# Side-chain swaps in a minibinder for an Endozoicomonas diphosphokinase

The target is 2-amino-4-hydroxy-6-hydroxymethyldihydropteridine diphosphokinase from Endozoicomonas.

Target sequence: MTLFYIGVGSNDEAENNCQQMIQALRQQFGTVLVSSLIQTTAEGVDAADYYNSVVCFESEASSIAINQWCKQVEDRLGRIRGSLQCRADLDILQAVEDVRDVKVSAIEEIYYRPLVKQLWHFQTGKPVQVFTDAVCMTFESGVQLSNQPRLLPELEFEAV

Starting binder: MESFKEVFRRKVEILNNGELTEENYEEFKAAYEESEKKKEYPSAFRFIFRIIKKNFDYLLKKK

Predicted starting complex, target first:
């Protein structure tokens, strides 16, 4: 059983596509812990309209299998490789045996680090960063994701 | 008897709302130990219980 942290990103219909990626992860892997969704800016890149989130879950699947699945989701959402527009971007940021093994500083993509840290603090009971400019996403039954992380139970466990 | 789905949703709500206490932790611990004994609950219980336990351990450190 491995703990995975998946980076979620889009710069084209970004809020909708990020929500679809989060729901796809939830459908495939079950109960997920989701970070705030925030607009990010990478230094040295023209003002990108990227929105990013991190999704955490446990799985017995291999990193190779999860990578292959991520590419299938990207393709299904209409990603065109080599385009400046990116409807869907799914990356494994870390795979660890225990939350104590998470290394935020080892994540190459600097913009994912505060999102992984938000989840890591939630998972360990430490003070959680609040992102006041986070996107508000509404899920079935009216559950909202905004400034703080949310556990989203697997779909078969939701109230009708 | 409360269904598995109802228990699971309640535990998720307590974590999402930051409402973990000594009292409800003991209830969760008992429910988790019962599920491990029977091996009838899905791995999702293990995921949220690991979060619950680490949160509770941190809570005790702050006392």
């Amino acid at each position: 059983m491995t703990l995975f942290y998946i980076g979620v990103g889009s710069n084209d219909e970004a809020e909708n596509n990020c929500q679809q990626m989060i729901q796809a992860l939830r459908q495939q892997f079950g109960t997920v812990l989701v970070s705030s969704l925030i607009q990010t800016t990478a230094e040295g890149v023209d003002a990108a309209d990227y929105y990013n989130s991190v999704v955490c879950f446990e799985s017995e699947a291999s990193s190779i299998a999860i990578n292959q699945w991520c590419k299938q989701v990207e393709d299904r959402l209409g990603r065109i490789r080599g385009s400046l527009q990116c409807r869907a971007d799914l990356d494994i940021l870390q795979a660890v045996e225990d939350v104590r093994d998470v290394k935020v500083s080892a994540i190459e993509e600097i913009y994912y680090r505060p999102l992984v840290k938000q989840l890591w603090h939630f998972q360990t009971g430490k003070p959680v960063q609040v992102f006041t400019d986070a996107v508000c996403m509404t899920f079935e039954s009216g559950v909202q994701l905004s400034n703080q992380p949310r556990l989203l139970p697997e779909l078969e466990f939701e109230a009708v | 008897m409360e269904s598995f789905k109802e228990v699971f949703r309640r535990k998720v709500e307590i974590l999402n709302n930051g409402e973990l206490t000594e009292e409800n932790y003991e209830e969760f611990k008992a429910a988790y130990e019962e599920s491990e004994k029977k091996k009838e609950y899905p791995s999702a219980f293990r995921f949220i219980f690991r979060i619950i336990k680490k949160n509770f351990d941190y809570l005790l450190k702050k006392k």

All structures and binding effects described here are inferred by computation, not observed in experiments.

## I48S + N55S

In the binder's third helix, Ile48 rests on target Leu151, while Asn55 hydrogen-bonds to the backbone of target Phe122 and touches Gly125. What happens when both become serine?

The mutant greatly underperforms the starting design in silico, so the start remains the template, the design on which new swaps are made. No reliable binding pose emerges. Serine may be too short to maintain either contact.

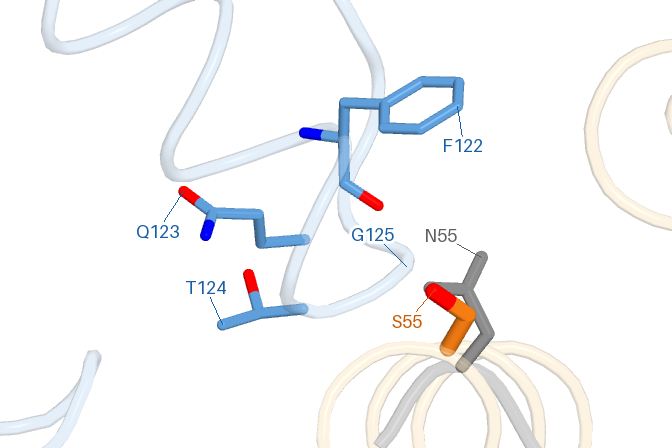
N55S overlaid on the template's pose near target Phe122 and Gly125, with the old side chain gray, the new one orange and target residues blue. Dashes in these pictures mark polar contacts in a single prediction; the text counts only contacts that most of the models share.

## F8W + A44V

Binder Phe8, in the first helix, lies against target Thr31, Pro153 and Phe157, while binder Ala44 only grazes Thr31, Glu154 and Phe157. How do larger side chains fare here?

They underperform the template in silico. Val44 gains contact with target Glu154, but Trp8 merely brushes Phe157. The bigger ring probably fits this patch poorly, and a new salt bridge from binder Arg9 to target Glu158 does not make up the difference.

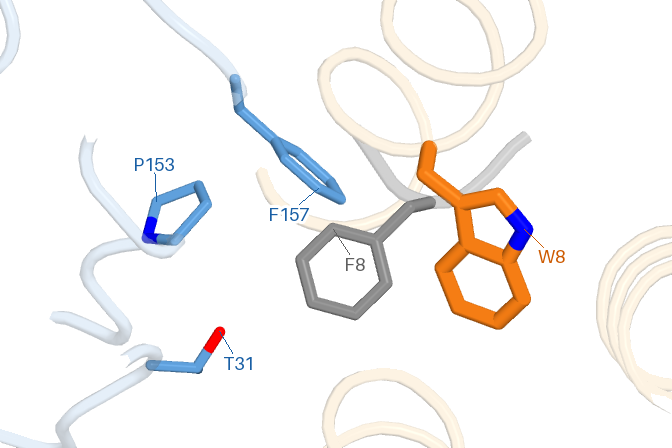
F8W with target Thr31, Pro153 and Phe157.

## F8E + N16Y

Binder Phe8 covers the patch around target Pro153, and binder Asn16 hydrogen-bonds to a target strand at Arg150 and Leu151. What if they become glutamate and tyrosine?

In silico, this mutant underperforms by a wide margin and cannot be placed with confidence. Glutamate would bring a charge onto a largely nonpolar surface, and tyrosine lacks the amide that bonds to the strand. Either could be responsible.

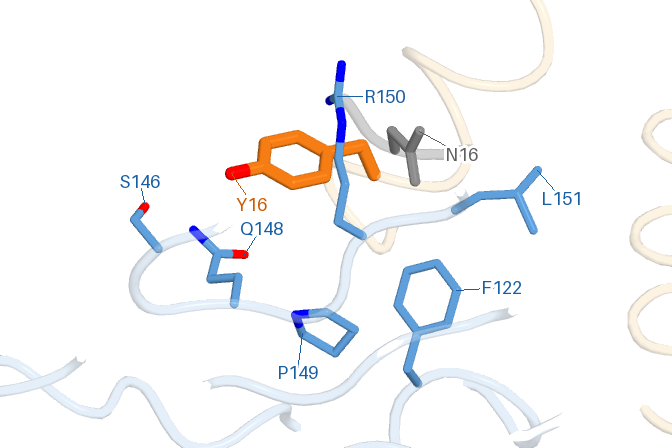
N16Y with target Phe122, Arg150 and Leu151.

## K5Y + F8I + R9M + Y58N

Binder Lys5 and Arg9, flanking Phe8, hydrogen-bond to the target backbone at Glu156 and Phe157 respectively, and all three touch Phe157. Binder Tyr58 leans on target Gly125 and Lys126. What follows from replacing all four?

The result underperforms heavily in silico. Tyr5 bonds to the backbone of target Glu154 and Asn58 to that of Gly125, while Met9 shifts to target Pro153 and Ile8 has no stable partner. None of the new residues holds target Phe157, a plausible cause of the drop.

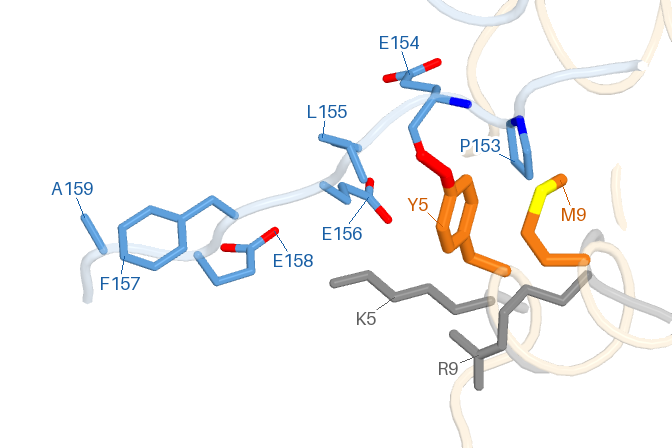
K5Y + R9M along the target stretch from Pro153 to Ala159.

## R9P + V12R

Binder Arg9 runs along target Phe157, Glu158 and Ala159, and binder Val12 sits on target Leu151 and Pro153. How do proline and arginine do in their places?

They fall far short, underperforming the template in silico with no dependable pose. Proline probably disturbs the first helix while removing Arg9's hydrogen bond, and Arg12 would put a long, charged side chain in a nonpolar spot.

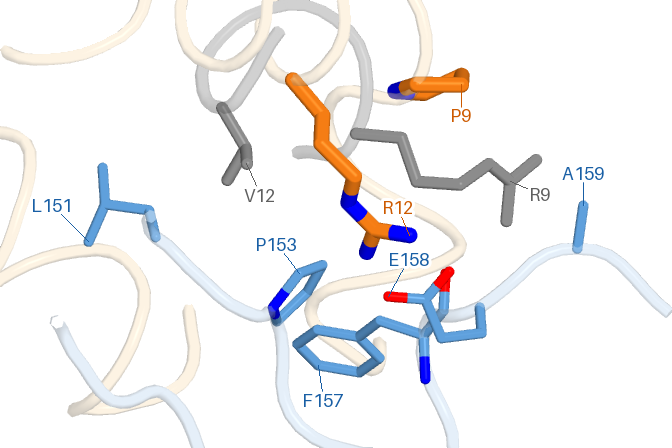
R9P + V12R overlaid on the template's pose, with target Leu151, Pro153 and Phe157.

## A44L + I48W

Binder Ala44 scarcely reaches the target, and Ile48, one helical turn away, meets target Leu151. What does extra hydrophobic bulk do?

The mutant underperforms sharply in silico, and its placement is uncertain. Leucine and tryptophan may need more room than exists between the third helix and the target.

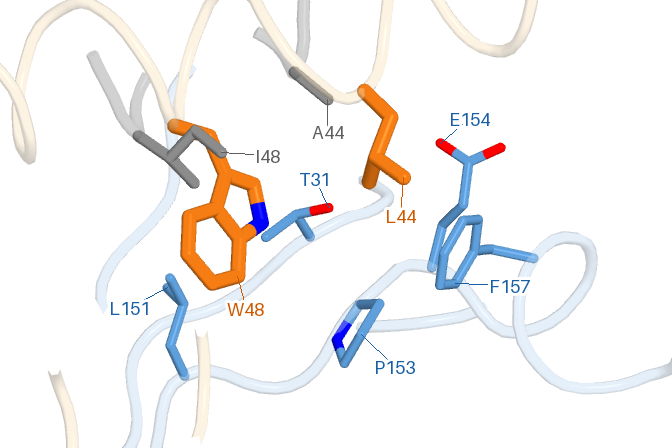
A44L + I48W with target Thr31, Leu151 and Glu154.

## F8I + P42W + F47K + K54R

Binder Phe8 and Pro42 both touch target Phe157, and binder Phe47 spreads across target Thr31, Cys56, Phe57 and Glu58. Binder Lys54 meets target Val99 and Thr124, close to Arg100. How does this set of swaps compare?

It underperforms greatly in silico, without a trustworthy pose. Losing two aromatic rings likely strips away much of the nonpolar packing, while Arg54 would keep a positive charge near target Arg100.

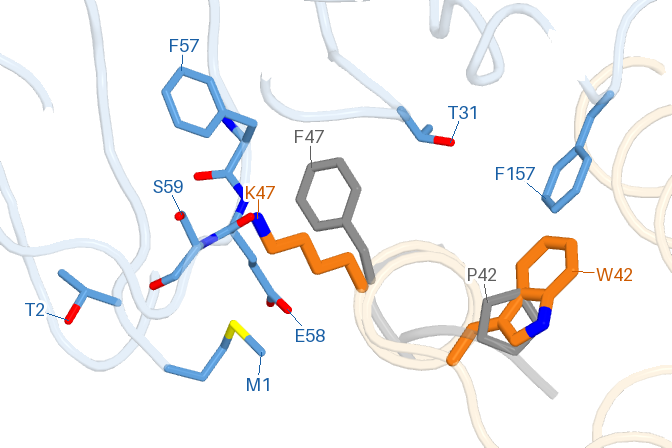
P42W + F47K overlaid on the template's pose, with target Thr31, Phe57, Glu58 and Phe157.

## F8R + I51H

Binder Ile51 nestles against Phe122 and Gln123 in a target helix, while binder Phe8 occupies the patch by target Phe157. What happens with more polar residues at both sites?

The pair underperforms severely in silico, and the model settles on no convincing arrangement. Burying polar groups probably costs favorable interactions with water that these surfaces cannot repay.

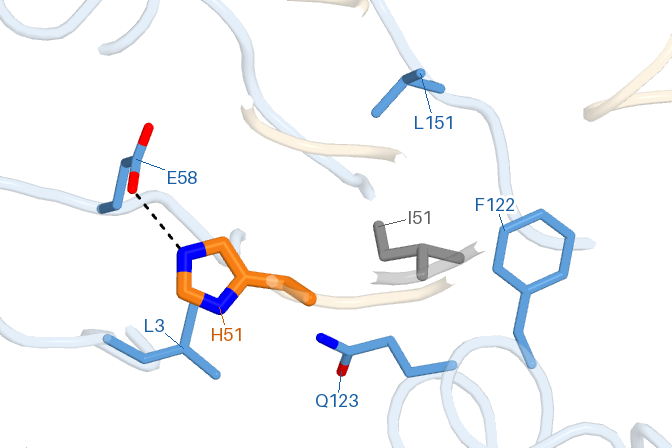
I51H with target Leu3, Phe122, Gln123 and Leu151.

## S43G + I48L

Ser43, in a binder loop, skims target Met1, and binder Ile48 contacts target Leu151. What comes of glycine and leucine here?

This mutant outperforms the template in silico and takes its place. Gly43 has no lasting target contact, and Leu48 only brushes Leu151. Elsewhere, binder Lys5 gains packing with target Glu156, binder Arg46 reaches Met1, and binder Leu15 moves from Leu151 to Phe122. The swapped residues' own contacts do not explain the gain, though a more flexible loop might let the helices settle differently.

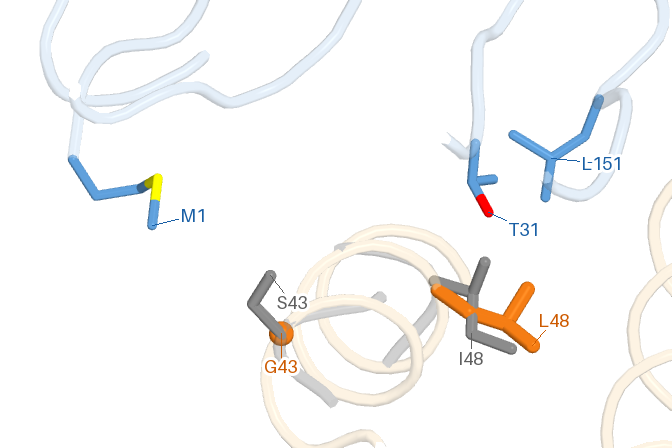
S43G + I48L with target Met1, Thr31 and Leu151.

## F8L + I51S

In the new template, binder Phe8 touches target Pro153 and Phe157, and binder Ile51 touches target Phe122 and Gln123. What is the effect of shrinking both?

The smaller pair underperforms by a large margin in silico and yields no reliable pose. Leucine is nonpolar but lacks the flat ring, and serine gives up most of isoleucine's surface, so both helices may lose packing.

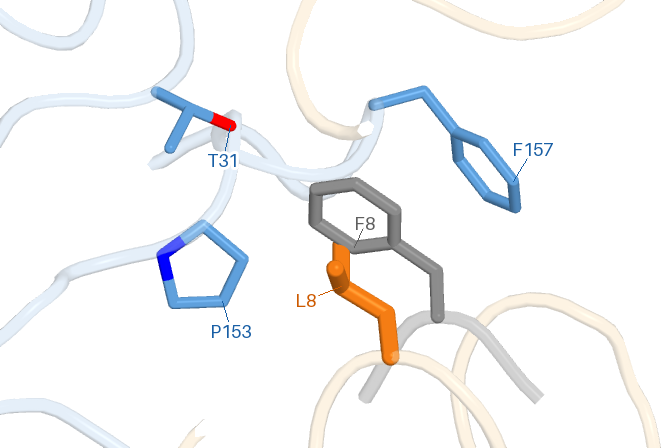
F8L with target Thr31, Pro153 and Phe157.

## V12L + L15I + N16E + N17D

Binder Val12 and Leu15 touch target Leu151 and Phe122 respectively. Binder Asn16 bonds to the Leu151 backbone, and its neighbor Asn17 grazes target Arg150. How does this reworking of the first helix turn out?

It strongly underperforms in silico, and the binder docks differently. Glu16 forms a salt bridge with target Arg113 and Asp17 with target Lys103, while Ile15's backbone bonds to target Lys117 and Leu12 hardly reaches Arg113. The added acids may favor this basic patch over the original strand, so new salt bridges need not mean progress.

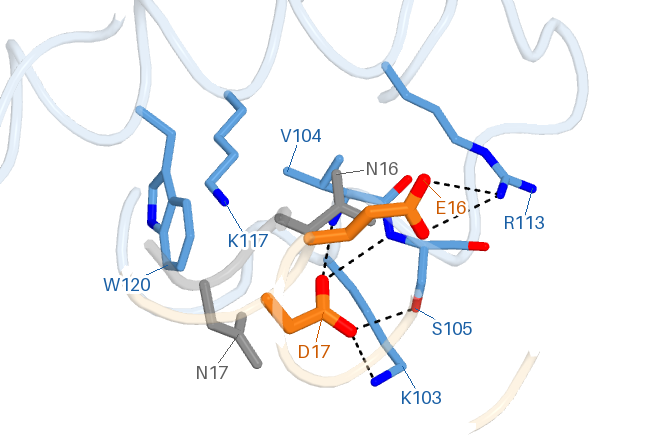
N16E + N17D with target Lys103, Val104, Ser105 and Arg113, the template overlaid on the mutant's pose.

## V12I + K38D + R50K + K54A

Binder Val12 touches target Leu151, binder Lys38 has no regular target partner, and binder Arg50 pairs with target Glu58. Binder Lys54 lies on target Val99 and Thr124, near positively charged Arg100. What do these swaps bring?

Together they outperform the template in silico, and all four are carried forward. Ile12 spans target Leu151 and Pro153, Lys50 keeps the salt bridge and adds packing on Glu58, Ala54 makes only faint contact, and Asp38 makes none that lasts. Fuller packing and relief of repulsion from Arg100 are plausible reasons, but no swap is tested alone.

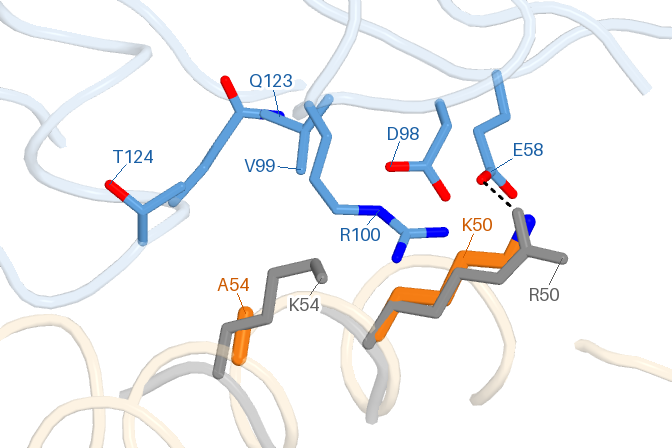
R50K + K54A with target Glu58, Val99, Arg100 and Thr124.

## F8Y + E13Y

Binder Phe8 now contacts target Thr31, Pro153 and Phe157, and binder Glu13 forms a salt bridge with target Arg150. What if both become tyrosine?

The double tyrosine mutant underperforms in silico. Tyr8 stays on Pro153 and Phe157 and hydrogen-bonds to Thr31, but Tyr13 loses steady contact with the target. The cost may lie in the missing salt bridge or in partly burying Tyr8's hydroxyl.

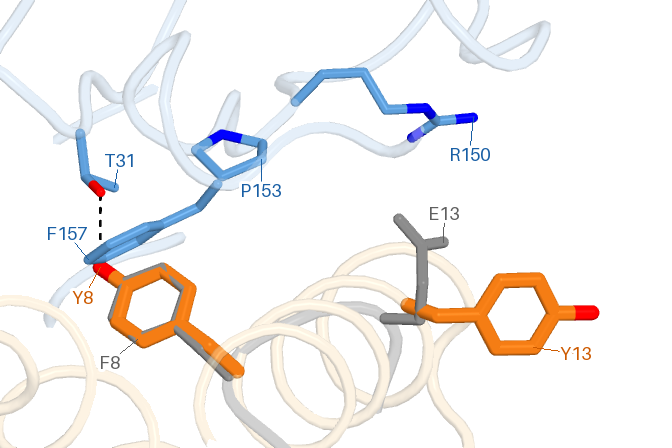
F8Y + E13Y with target Thr31, Arg150, Pro153 and Phe157.

## E2L + N55R

Binder Glu2 has no persistent target contact, while binder Asn55 bonds to the backbone of target Phe122 and touches Gly125. How do leucine and arginine compare?

They outperform in silico, making this mutant the template. Arg55 preserves both interactions and also lies against target Thr124, although binder Ile51 loses contact with Phe122. Arginine's longer reach may help. Leu2 has no steady target partner, but an indirect contribution cannot be excluded.

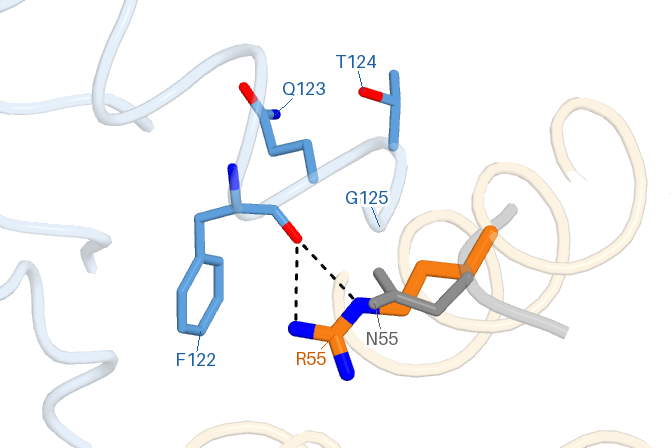
N55R with target Phe122, Gln123, Thr124 and Gly125.

## E13K + L15F + I51K + Y58S

Binder Leu15 and Ile51 share target Leu151, with Ile51 also meeting Gln123. Binder Glu13 just reaches target Arg150, and binder Tyr58 rests on target Thr124 and Lys126. Where do these four swaps lead?

The mutant underperforms drastically in silico, leaving its pose unresolved. Lys51 would bring charge beside nonpolar Leu151, and Lys13 could repel Arg150. Crowding by Phe15 or loss of Tyr58's ring may also contribute.

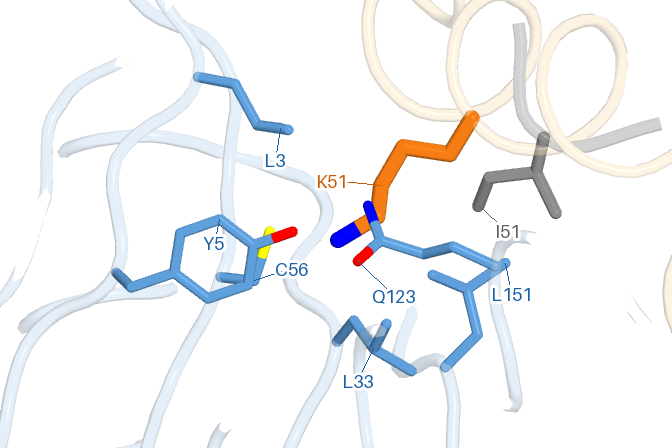
I51K overlaid on the template's pose, with target Leu3, Leu33, Gln123 and Leu151.

## R9Y + A54Q

Binder Arg9 bonds to the backbone of target Phe157 and lines Glu158 and Ala159, while binder Ala54 lightly touches target Val99, Gln123 and Thr124. What changes with tyrosine and glutamine?

In silico, the combination underperforms. Gln54 gains contact with target Val99, Arg100 and Thr124, but Tyr9 rests only on target Pro153, and binder Lys5 loses its hold on target Glu156. Loosening the grip on this acidic stretch probably outweighs the added packing.

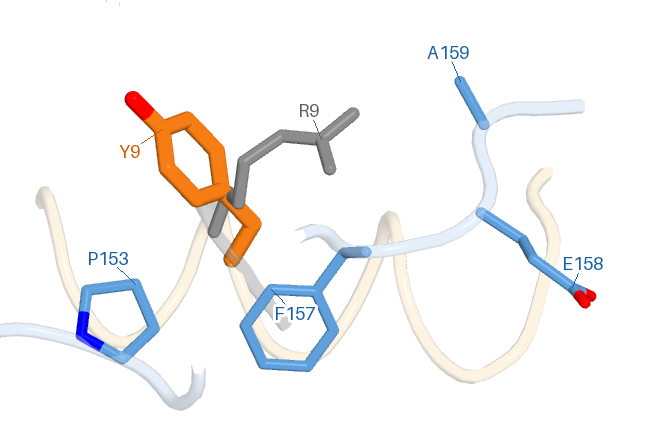
R9Y with target Pro153, Phe157, Glu158 and Ala159.

## F4Y + R9E + I51V + R55S

Binder Phe4 and Arg9 contact target Phe157, binder Ile51 meets target Gln123 and Leu151, and binder Arg55 bonds to the backbone of target Phe122. How does the design respond to replacing them?

It underperforms the template by a long way in silico, with no credible pose. Glu9 cannot donate arginine's hydrogen bond and would face an acidic stretch, while the shorter Val51 and Ser55 may leave gaps along the third helix.

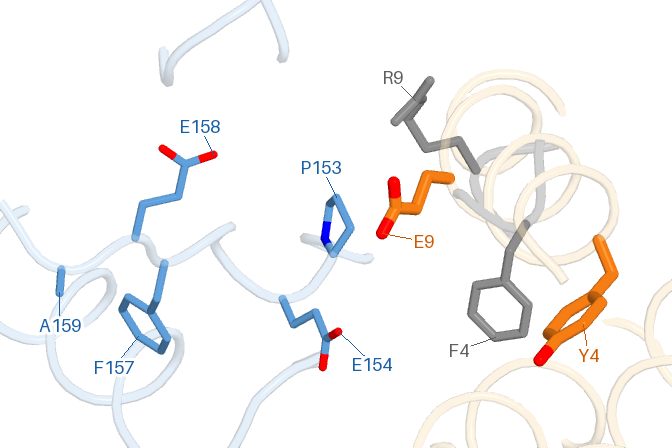
F4Y + R9E with target Glu154, Phe157 and Glu158.

## S43G + I48L + V12I + K38D + R50K + K54A + E2L + N55R

The best design overall carries these eight swaps. It far outperforms the starting binder in silico, and its interface is predicted with confidence.

Final binder: MLSFKEVFRRKIEILNNGELTEENYEEFKAAYEESEKDKEYPGAFRFLFKIIKARFDYLLKKK

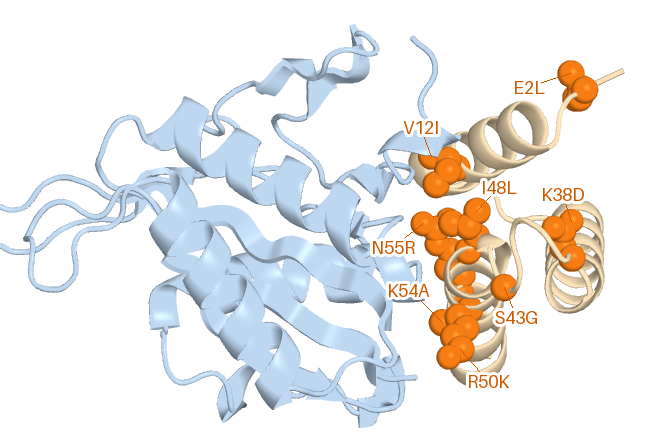
The whole final complex, with the target pale blue, the binder pale orange and side chains that differ from the start as orange spheres.

## What this target wants from a binder

On the binder's first helix, the predictions favor phenylalanine at position 8 against target Pro153 and Phe157, with Ile12 and Leu15 covering target Leu151. Around them, binder Lys5, Arg9 and Asn16 supply hydrogen bonds to the target backbone, and the two positive charges suit the acidic stretch around target Glu156.

On the third helix, they favor aromatic Phe47 over target Leu33, Cys56 and Phe57, and medium-sized aliphatic Leu48 and Ile51 beside target Leu151. A positive residue at binder position 50 pairs with target Glu58, while a small neutral one at 54 avoids repelling target Arg100. Binder Arg55 donates a hydrogen bond to the backbone of target Phe122, and binder Tyr58 covers target Thr124 and Lys126.

The predictions disfavor mutants that put charge on the nonpolar contacts, enlarge binder positions 44 and 48, insert proline into the first helix or shorten position 55 to serine. Every mutant replacing binder Phe8, Arg9, Asn16 or Ile51 underperforms in silico. Because the swaps always come in groups, each single-position preference remains an inference.